Researcher: The target is a TfoX N-terminal domain-containing protein from Pseudomonadota.

Target sequence: MSVGDISEKKMFGGLAFMVRGKLCIGISGDGTEVMLRIGKANHDAALEHEGVRTTVMKGREYRGYIDLDETAFPLLDDLLALALTHTLSLTGHK

Starting nanobody, numbered sequentially along its chain: QVQLQESGGGLVQPGGSLRLSCAASGSIFDYFSEGWYRQPPGKQREWVATIFGDRFAFYADSVKGRFAISRDNAKNTVYLQMNDLKPEDTAVYYCNAGDGGRRSWGQGTQVTVSS

Backbone model:
Amino acid sequence: MSVGDISEKKMFGGLAFMVRGKLCIGISGDGTEVMLRIGKANHDAALEHEGVRTTVMKGREYRGYIDLDETAFPLLDDLLALALTHTLSLTGHK
Amino acid sequence: QVQLQESGGGLVQPGGSLRLSCAASGSIFDYFSEGWYRQPPGKQREWVATIFGDRFAFYADSVKGRFAISRDNAKNTVYLQMNDLKPEDTAVYYCNAGDGGRRSWGQGTQVTVSS
Repeated sequence: MSVGDISEKKMFGGLAFMVRGKLCIGISGDGTEVMLRIGKANHDAALEHEGVRTTVMKGREYRGYIDLDETAFPLLDDLLALALTHTLSLTGHK
Repeated sequence: QVQLQESGGGLVQPGGSLRLSCAASGSIFDYFSEGWYRQPPGKQREWVATIFGDRFAFYADSVKGRFAISRDNAKNTVYLQMNDLKPEDTAVYYCNAGDGGRRSWGQGTQVTVSS
């Protein structure tokens, strides 16, 4: 995947990163929180890690989306790769 | 497969500085995220820093304010600038990078901080 496949949008009071037009990653405006779209199939496994929570917006849980606090940052490279893999699968390409 | 080679390690006194390099070779043309990890003597490998999209950097608490991760896209190289080094920074440092679902590790470079 080239750099040209990633675009940015202002969302969530911060930045969202779109991969081929699909939401992949969100970073809070203060840069302290990371949200990843990993897909429903990966959700329960991701929750086994400390510092990983289901994304909640306006009181509603969103399965397939996780929020990371800094206790999960040691896993950040792995979780970013998982989010990218999932997002690419949404473009109908495999 | 991407191949990674670290360099820049060595022996340094406390308070000193080193700059580690991680050069990528092989078929990788883009990185999504790159990270630095370290393994202190007798301990498990631990995360140090991650760079995403060549500009968003995240750090372990123990290195915040002393270490800086950066990337030179033209050279396919990731750097770790290490300042104000302490004896507890002694470790083998490994870089990690991937091209969208595969992560590769370098062979490591030794950093020794000795008073």

Modeller: Every structure and binding effect discussed here is computed rather than measured.

Researcher: What happens with F to A at position 52 and F to G at position 58, both in the nanobody's CDR2?

Modeller: The model finds this mutant much less likely to bind than the start and cannot place it reliably. Binder F52 originally rests against target F17, I25, I27 and L80, while F58 covers target V34, F73 and L76. Removing both rings probably leaves this hydrophobic surface uncovered, though their separate effects are unknown.

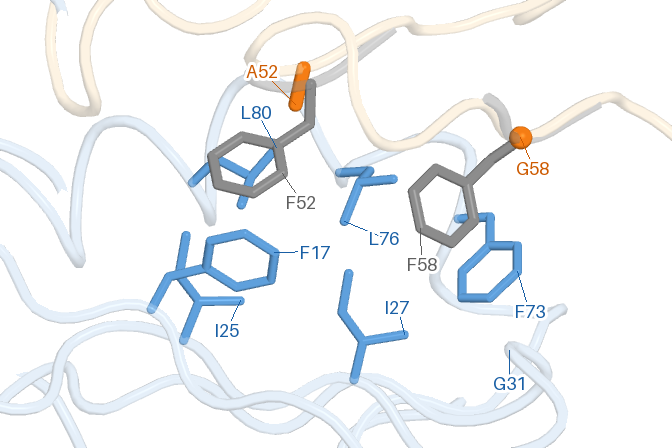
F to A at position 52 and F to G at position 58, overlaid on the earlier pose, with old side chains gray, new ones orange and target residues, including F17, I27 and F73, blue. These views use one predicted model apiece and draw its polar contacts as dashes; the discussion ignores those that don't recur across predictions.

Researcher: What about N to K at position 96, in CDR3?

Modeller: Binding is predicted to be less likely. The asparagine only grazes target D77, whereas lysine forms a salt bridge with target D78. Binder S33 gains contact with target L80, but F32 loses it, and binder R103 stops packing against target D77. The new charge pair apparently fails to repay that rearrangement.

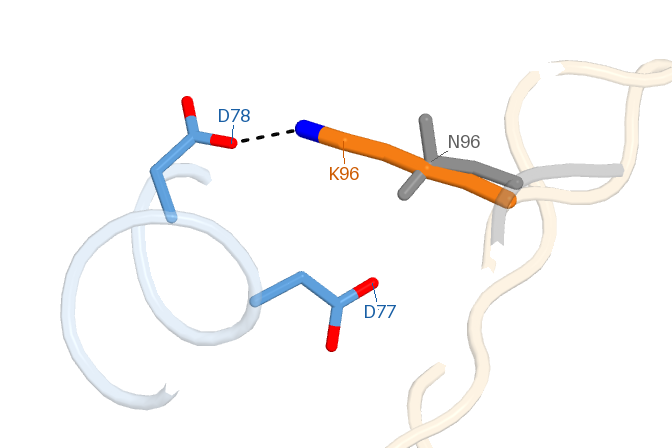
N to K at position 96, beside target D77 and D78.

Researcher: And D to A at position 30 with G to D at position 35, in CDR1?

Modeller: That mutant is far less likely to bind, by the model, and has no dependable pose. Binder D30 originally touches target V3 and hydrogen-bonds to its backbone, which an alanine side chain cannot do. Binder G35 lies near target D77, so aspartate there may bring repulsion and crowding. Either substitution could be responsible.

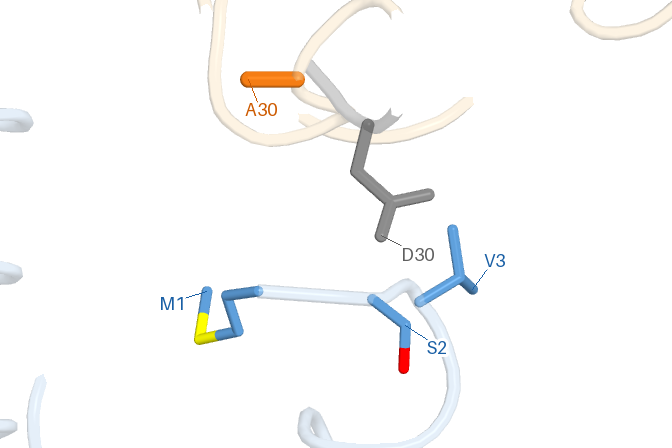
D to A at position 30, overlaid on the earlier pose near target M1, S2 and V3.

Researcher: How does F to Y at position 58 fare?

Modeller: The predicted chance of binding falls sharply. Tyrosine hydrogen-bonds to the backbone of target G31 and keeps V34 and F73, but leaves L76. The pose shifts, and despite some new packing elsewhere, binder S33 and T50 lose their hydrogen bonds to target D77. Accommodating the hydroxyl seems to cost more than it gains.

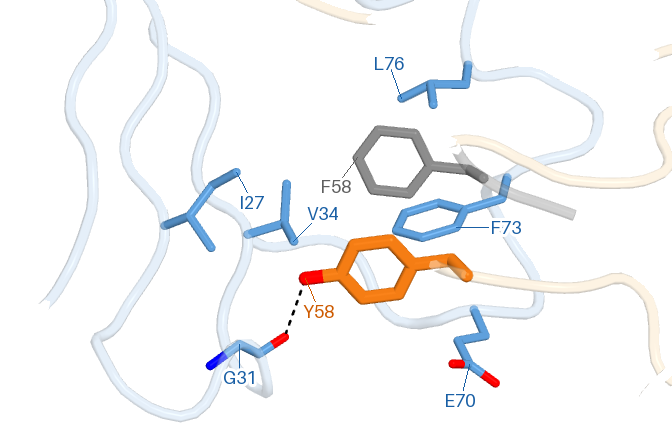
F to Y at position 58, among target G31, V34, F73 and L76.

Researcher: What comes of G to M at position 53, in CDR2, with G to N at position 98, in CDR3?

Modeller: This mutant is more likely to bind, by the model, and replaces the start as the current lead. Neither glycine has a steady contact. Methionine now reaches the hydrophobic strand residues I6 and F17 of the target, and asparagine meets target A81. Binder R103 gains a salt bridge to target D78, while S33 loses its hydrogen bond to target D77. The added packing plausibly helps, but neither substitution can be credited alone.

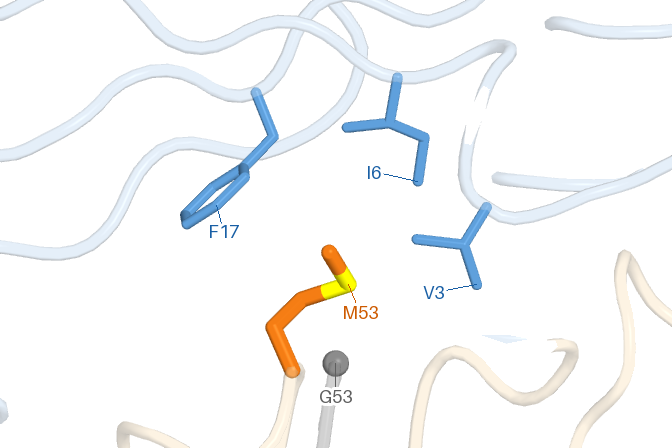
G to M at position 53, near target V3, I6 and F17.

Researcher: On that background, what does S to R at position 33 do?

Modeller: It makes binding much less likely in the model. This CDR1 serine only brushes target D77 and L80. Arginine packs against both and forms a salt bridge with D77, but binder T50 loses its packing against target L76 and D77. The bulky side chain probably crowds its neighbour.

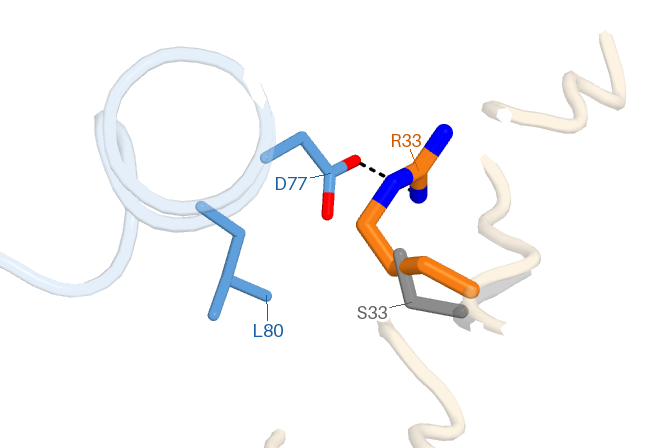
S to R at position 33, beside target D77 and L80.

Researcher: Suppose we take M to F at position 53?

Modeller: Compared with the current lead, predicted binding is far less likely. Phenylalanine keeps target I6 and F17 and adds I25, and CDR3 gains hydrogen bonds, yet binder F52 loses target F17. A rigid ring may compete with F52 where flexible methionine fits alongside it.

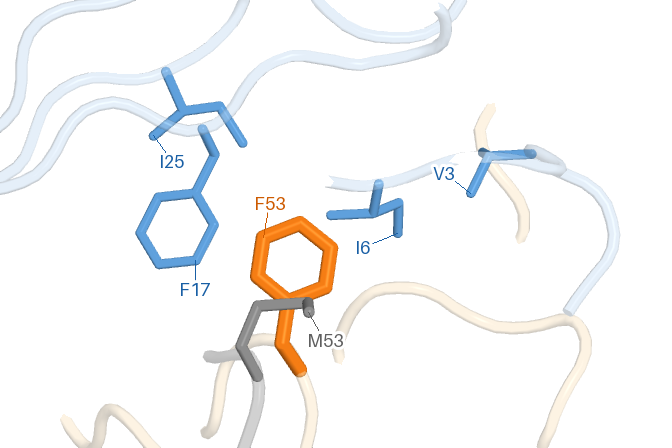
M to F at position 53, among target I6, F17 and I25.

Researcher: And F to L at position 32, in CDR1?

Modeller: The modelled likelihood of binding is about the same, so the current lead stays. Leucine keeps target L84 but gives up I6, while binder N98 gains a hydrogen bond to the backbone of target D77. A smaller hydrophobic side chain seems sufficient here.

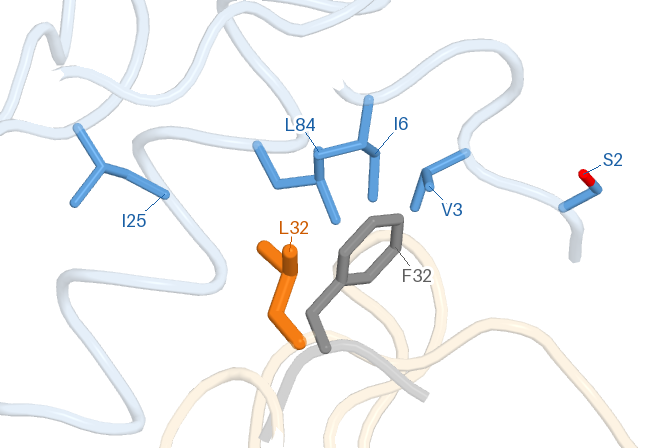
F to L at position 32, near target I6 and L84.

Researcher: What about F to E at position 56, in CDR2, plus G to V at position 101, in CDR3?

Modeller: The pair is much less likely to bind, by the model, which finds no convincing pose. Binder F56 lies against target L15, F17 and I27, a nonpolar surface poorly suited to glutamate. Binder G101 skims target A81, L84 and T85, where valine might crowd the helix or restrict the loop. The two effects cannot be separated.

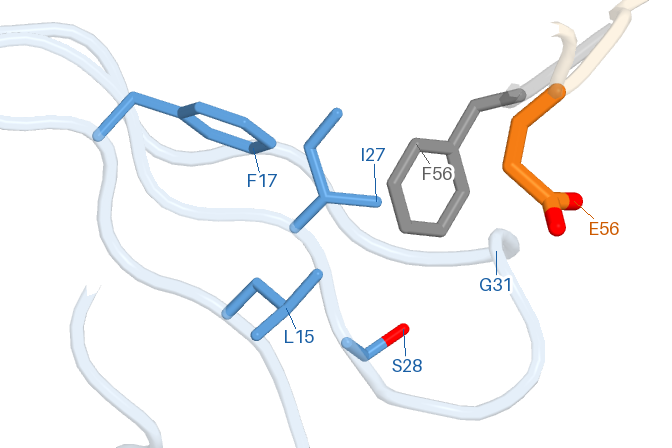
F to E at position 56, overlaid on the earlier pose near target L15, F17 and I27.

Researcher: How about Y to I at position 31, in CDR1, with F to Y at position 58?

Modeller: The model rates this mutant less likely to bind. Binder Y31 has only a faint contact with target V3, and isoleucine has no steady one. Y58 again hydrogen-bonds to the backbone of target G31, this time keeping L76 but losing I27. That fits the earlier difficulty with tyrosine, although position 31 may contribute.

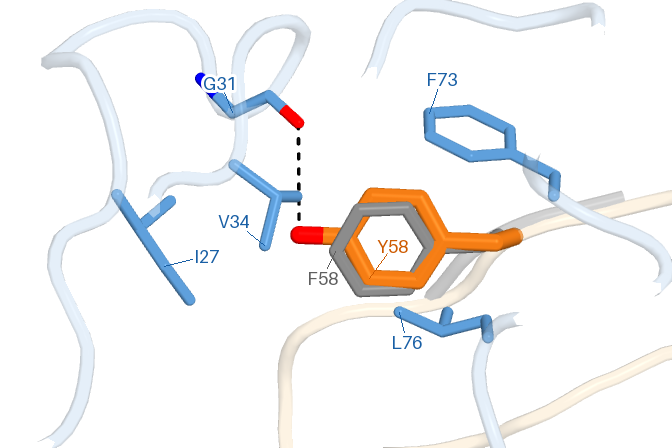
F to Y at position 58, near target I27, G31, V34 and L76.

Researcher: What follows from T to H at position 50, in CDR2, with N to K at position 96?

Modeller: Binding becomes far less likely, according to the model. Histidine still lies against target L76 and D77 but loses threonine's hydrogen bond to D77, and the binder's framework Y37 loses its own. Lysine, previously a marginally touching asparagine, forms salt bridges with target D77 and D78. These apparently cannot replace the original hydrogen bonds, though either substitution may be at fault.

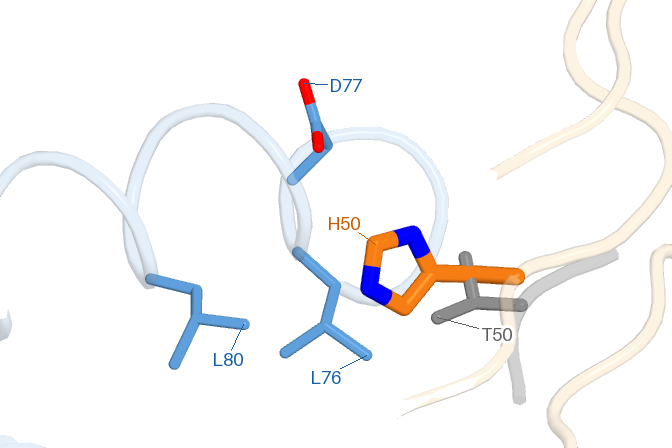
T to H at position 50, beside target L76, D77 and L80.

Researcher: And F to L at position 29, in CDR1, with F to Y at position 52?

Modeller: Here the predicted likelihood of binding drops steeply, with no reliable pose. Binder F29 has no steady target contact, whereas F52 nestles among target F17, I25, I27 and L80. Burying a hydroxyl there could be costly, but the leucine might also disturb CDR1's shape.

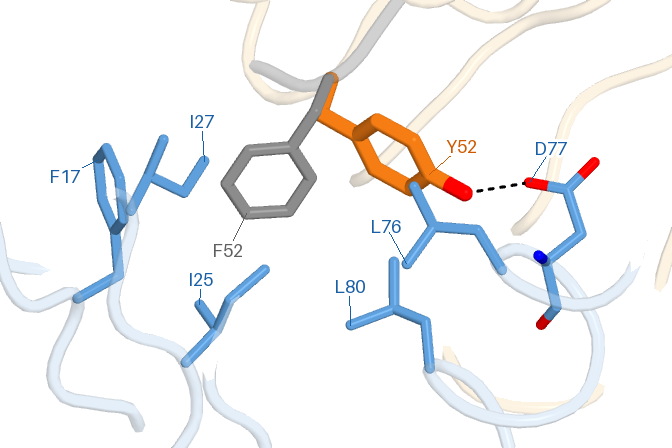
F to Y at position 52, overlaid on the earlier pose among target F17, I25, I27 and L80.

Researcher: What does T to R at position 50 do alone?

Modeller: It leaves the nanobody less likely to bind, by the model. Arginine keeps the packing against target L76 and D77 and trades threonine's hydrogen bond for a salt bridge. Binder N96 and N98 gain hydrogen bonds to target D77, but Y37 loses its bond, as in the histidine mutant. Small threonine may let Y37 share this aspartate.

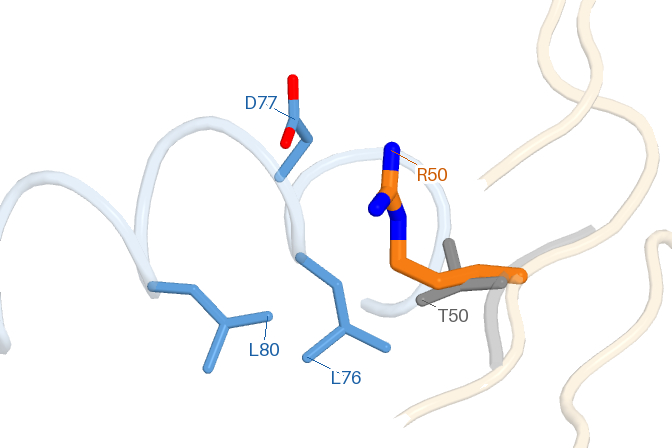
T to R at position 50, next to target L76 and D77.

Researcher: What about F to M at position 58?

Modeller: The model puts binding as much less likely. Methionine keeps target V34 and F73 but loses I27 and L76. Binder F32 gains target F17 while F56 loses it, and T50 stops packing against target D77. Phenylalanine's broad, wholly nonpolar ring seems to fit this patch better than any replacement tried.

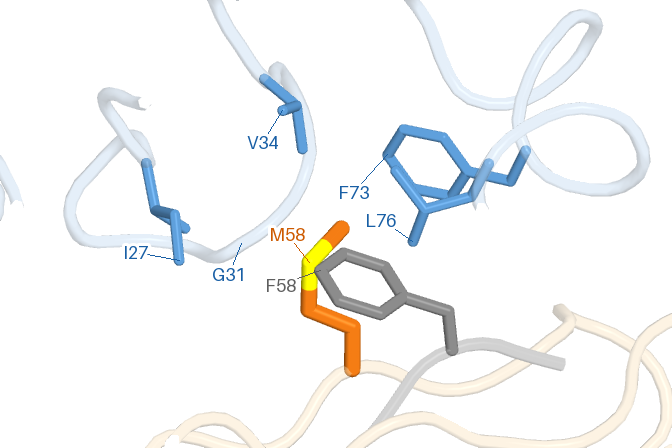
F to M at position 58, among target I27, V34, F73 and L76.

Researcher: And Y to F at position 31 with S to G at position 33?

Modeller: This mutant is about as likely to bind in the model, so the current lead is kept. Position 31 loses its faint contact with target V3, glycine brushes target D77 and L80 as serine does, and binder F32 gains target V19 and C24. Neither hydroxyl appears essential in this background.

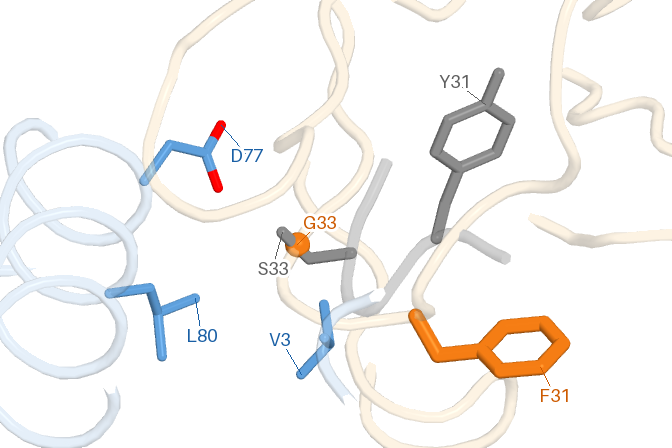
S to G at position 33 and Y to F at position 31, near target V3, D77 and L80.

Researcher: What happens with G to I at position 100, in CDR3?

Modeller: The mutant is more likely to bind, by the model, and becomes the current lead. Glycine only skirts target L84, T85 and L88, whereas isoleucine settles against M1, L84 and T85. Binder F32 gains target A81, and S33 and N98 gain hydrogen bonds to target D77. Isoleucine probably fills unused hydrophobic space beside the helix.

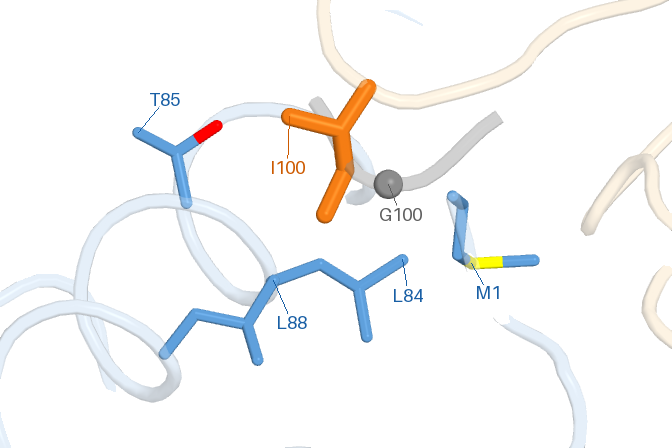
G to I at position 100, near target M1, L84, T85 and L88.

Researcher: Which design is best overall?

Modeller: That mutant, carrying G to M at position 53, G to N at position 98 and G to I at position 100. The model is confident in its interface and finds it far more likely to bind than the start.

Its sequence: QVQLQESGGGLVQPGGSLRLSCAASGSIFDYFSEGWYRQPPGKQREWVATIFMDRFAFYADSVKGRFAISRDNAKNTVYLQMNDLKPEDTAVYYCNANDIGRRSWGQGTQVTVSS

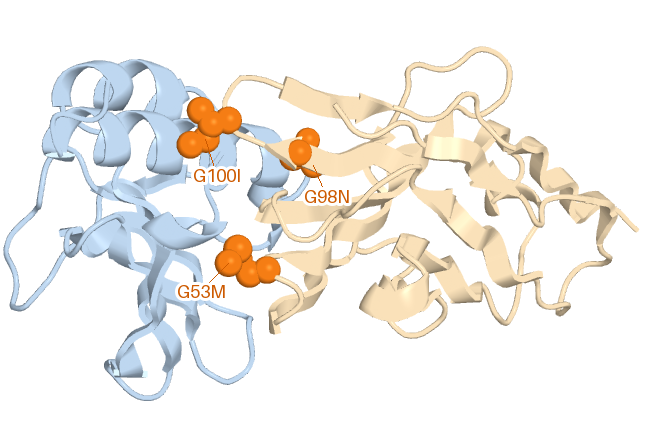
The final complex, with the target pale blue, the binder pale orange and side chains differing from the start as orange spheres.

Researcher: So what does this target want from a binder?

Modeller: The predictions favor phenylalanines at binder positions 52, 56 and 58, covering the target's hydrophobic strands and neighbouring helices, with the clearest evidence at 58. They favor extending that cover with flexible methionine at 53 and isoleucine at 100, while 32 accepts phenylalanine or leucine.

Target D77 is best served by neutral hydrogen-bond donors, namely binder Y37 and T50, joined by N98, with a small residue at 33. Binder W47 against target F73 and P74, and the salt bridges from binder R55, K64 and R103 to target E8, E70 and D78, complete the interface but are untested by substitution.

The predictions argue against shrinking the CDR2 rings or making them polar, against a ring at 53, and against long positive side chains at 33, 50 or 96, even when they form salt bridges. New contacts seem to help most when they leave the central ones in place.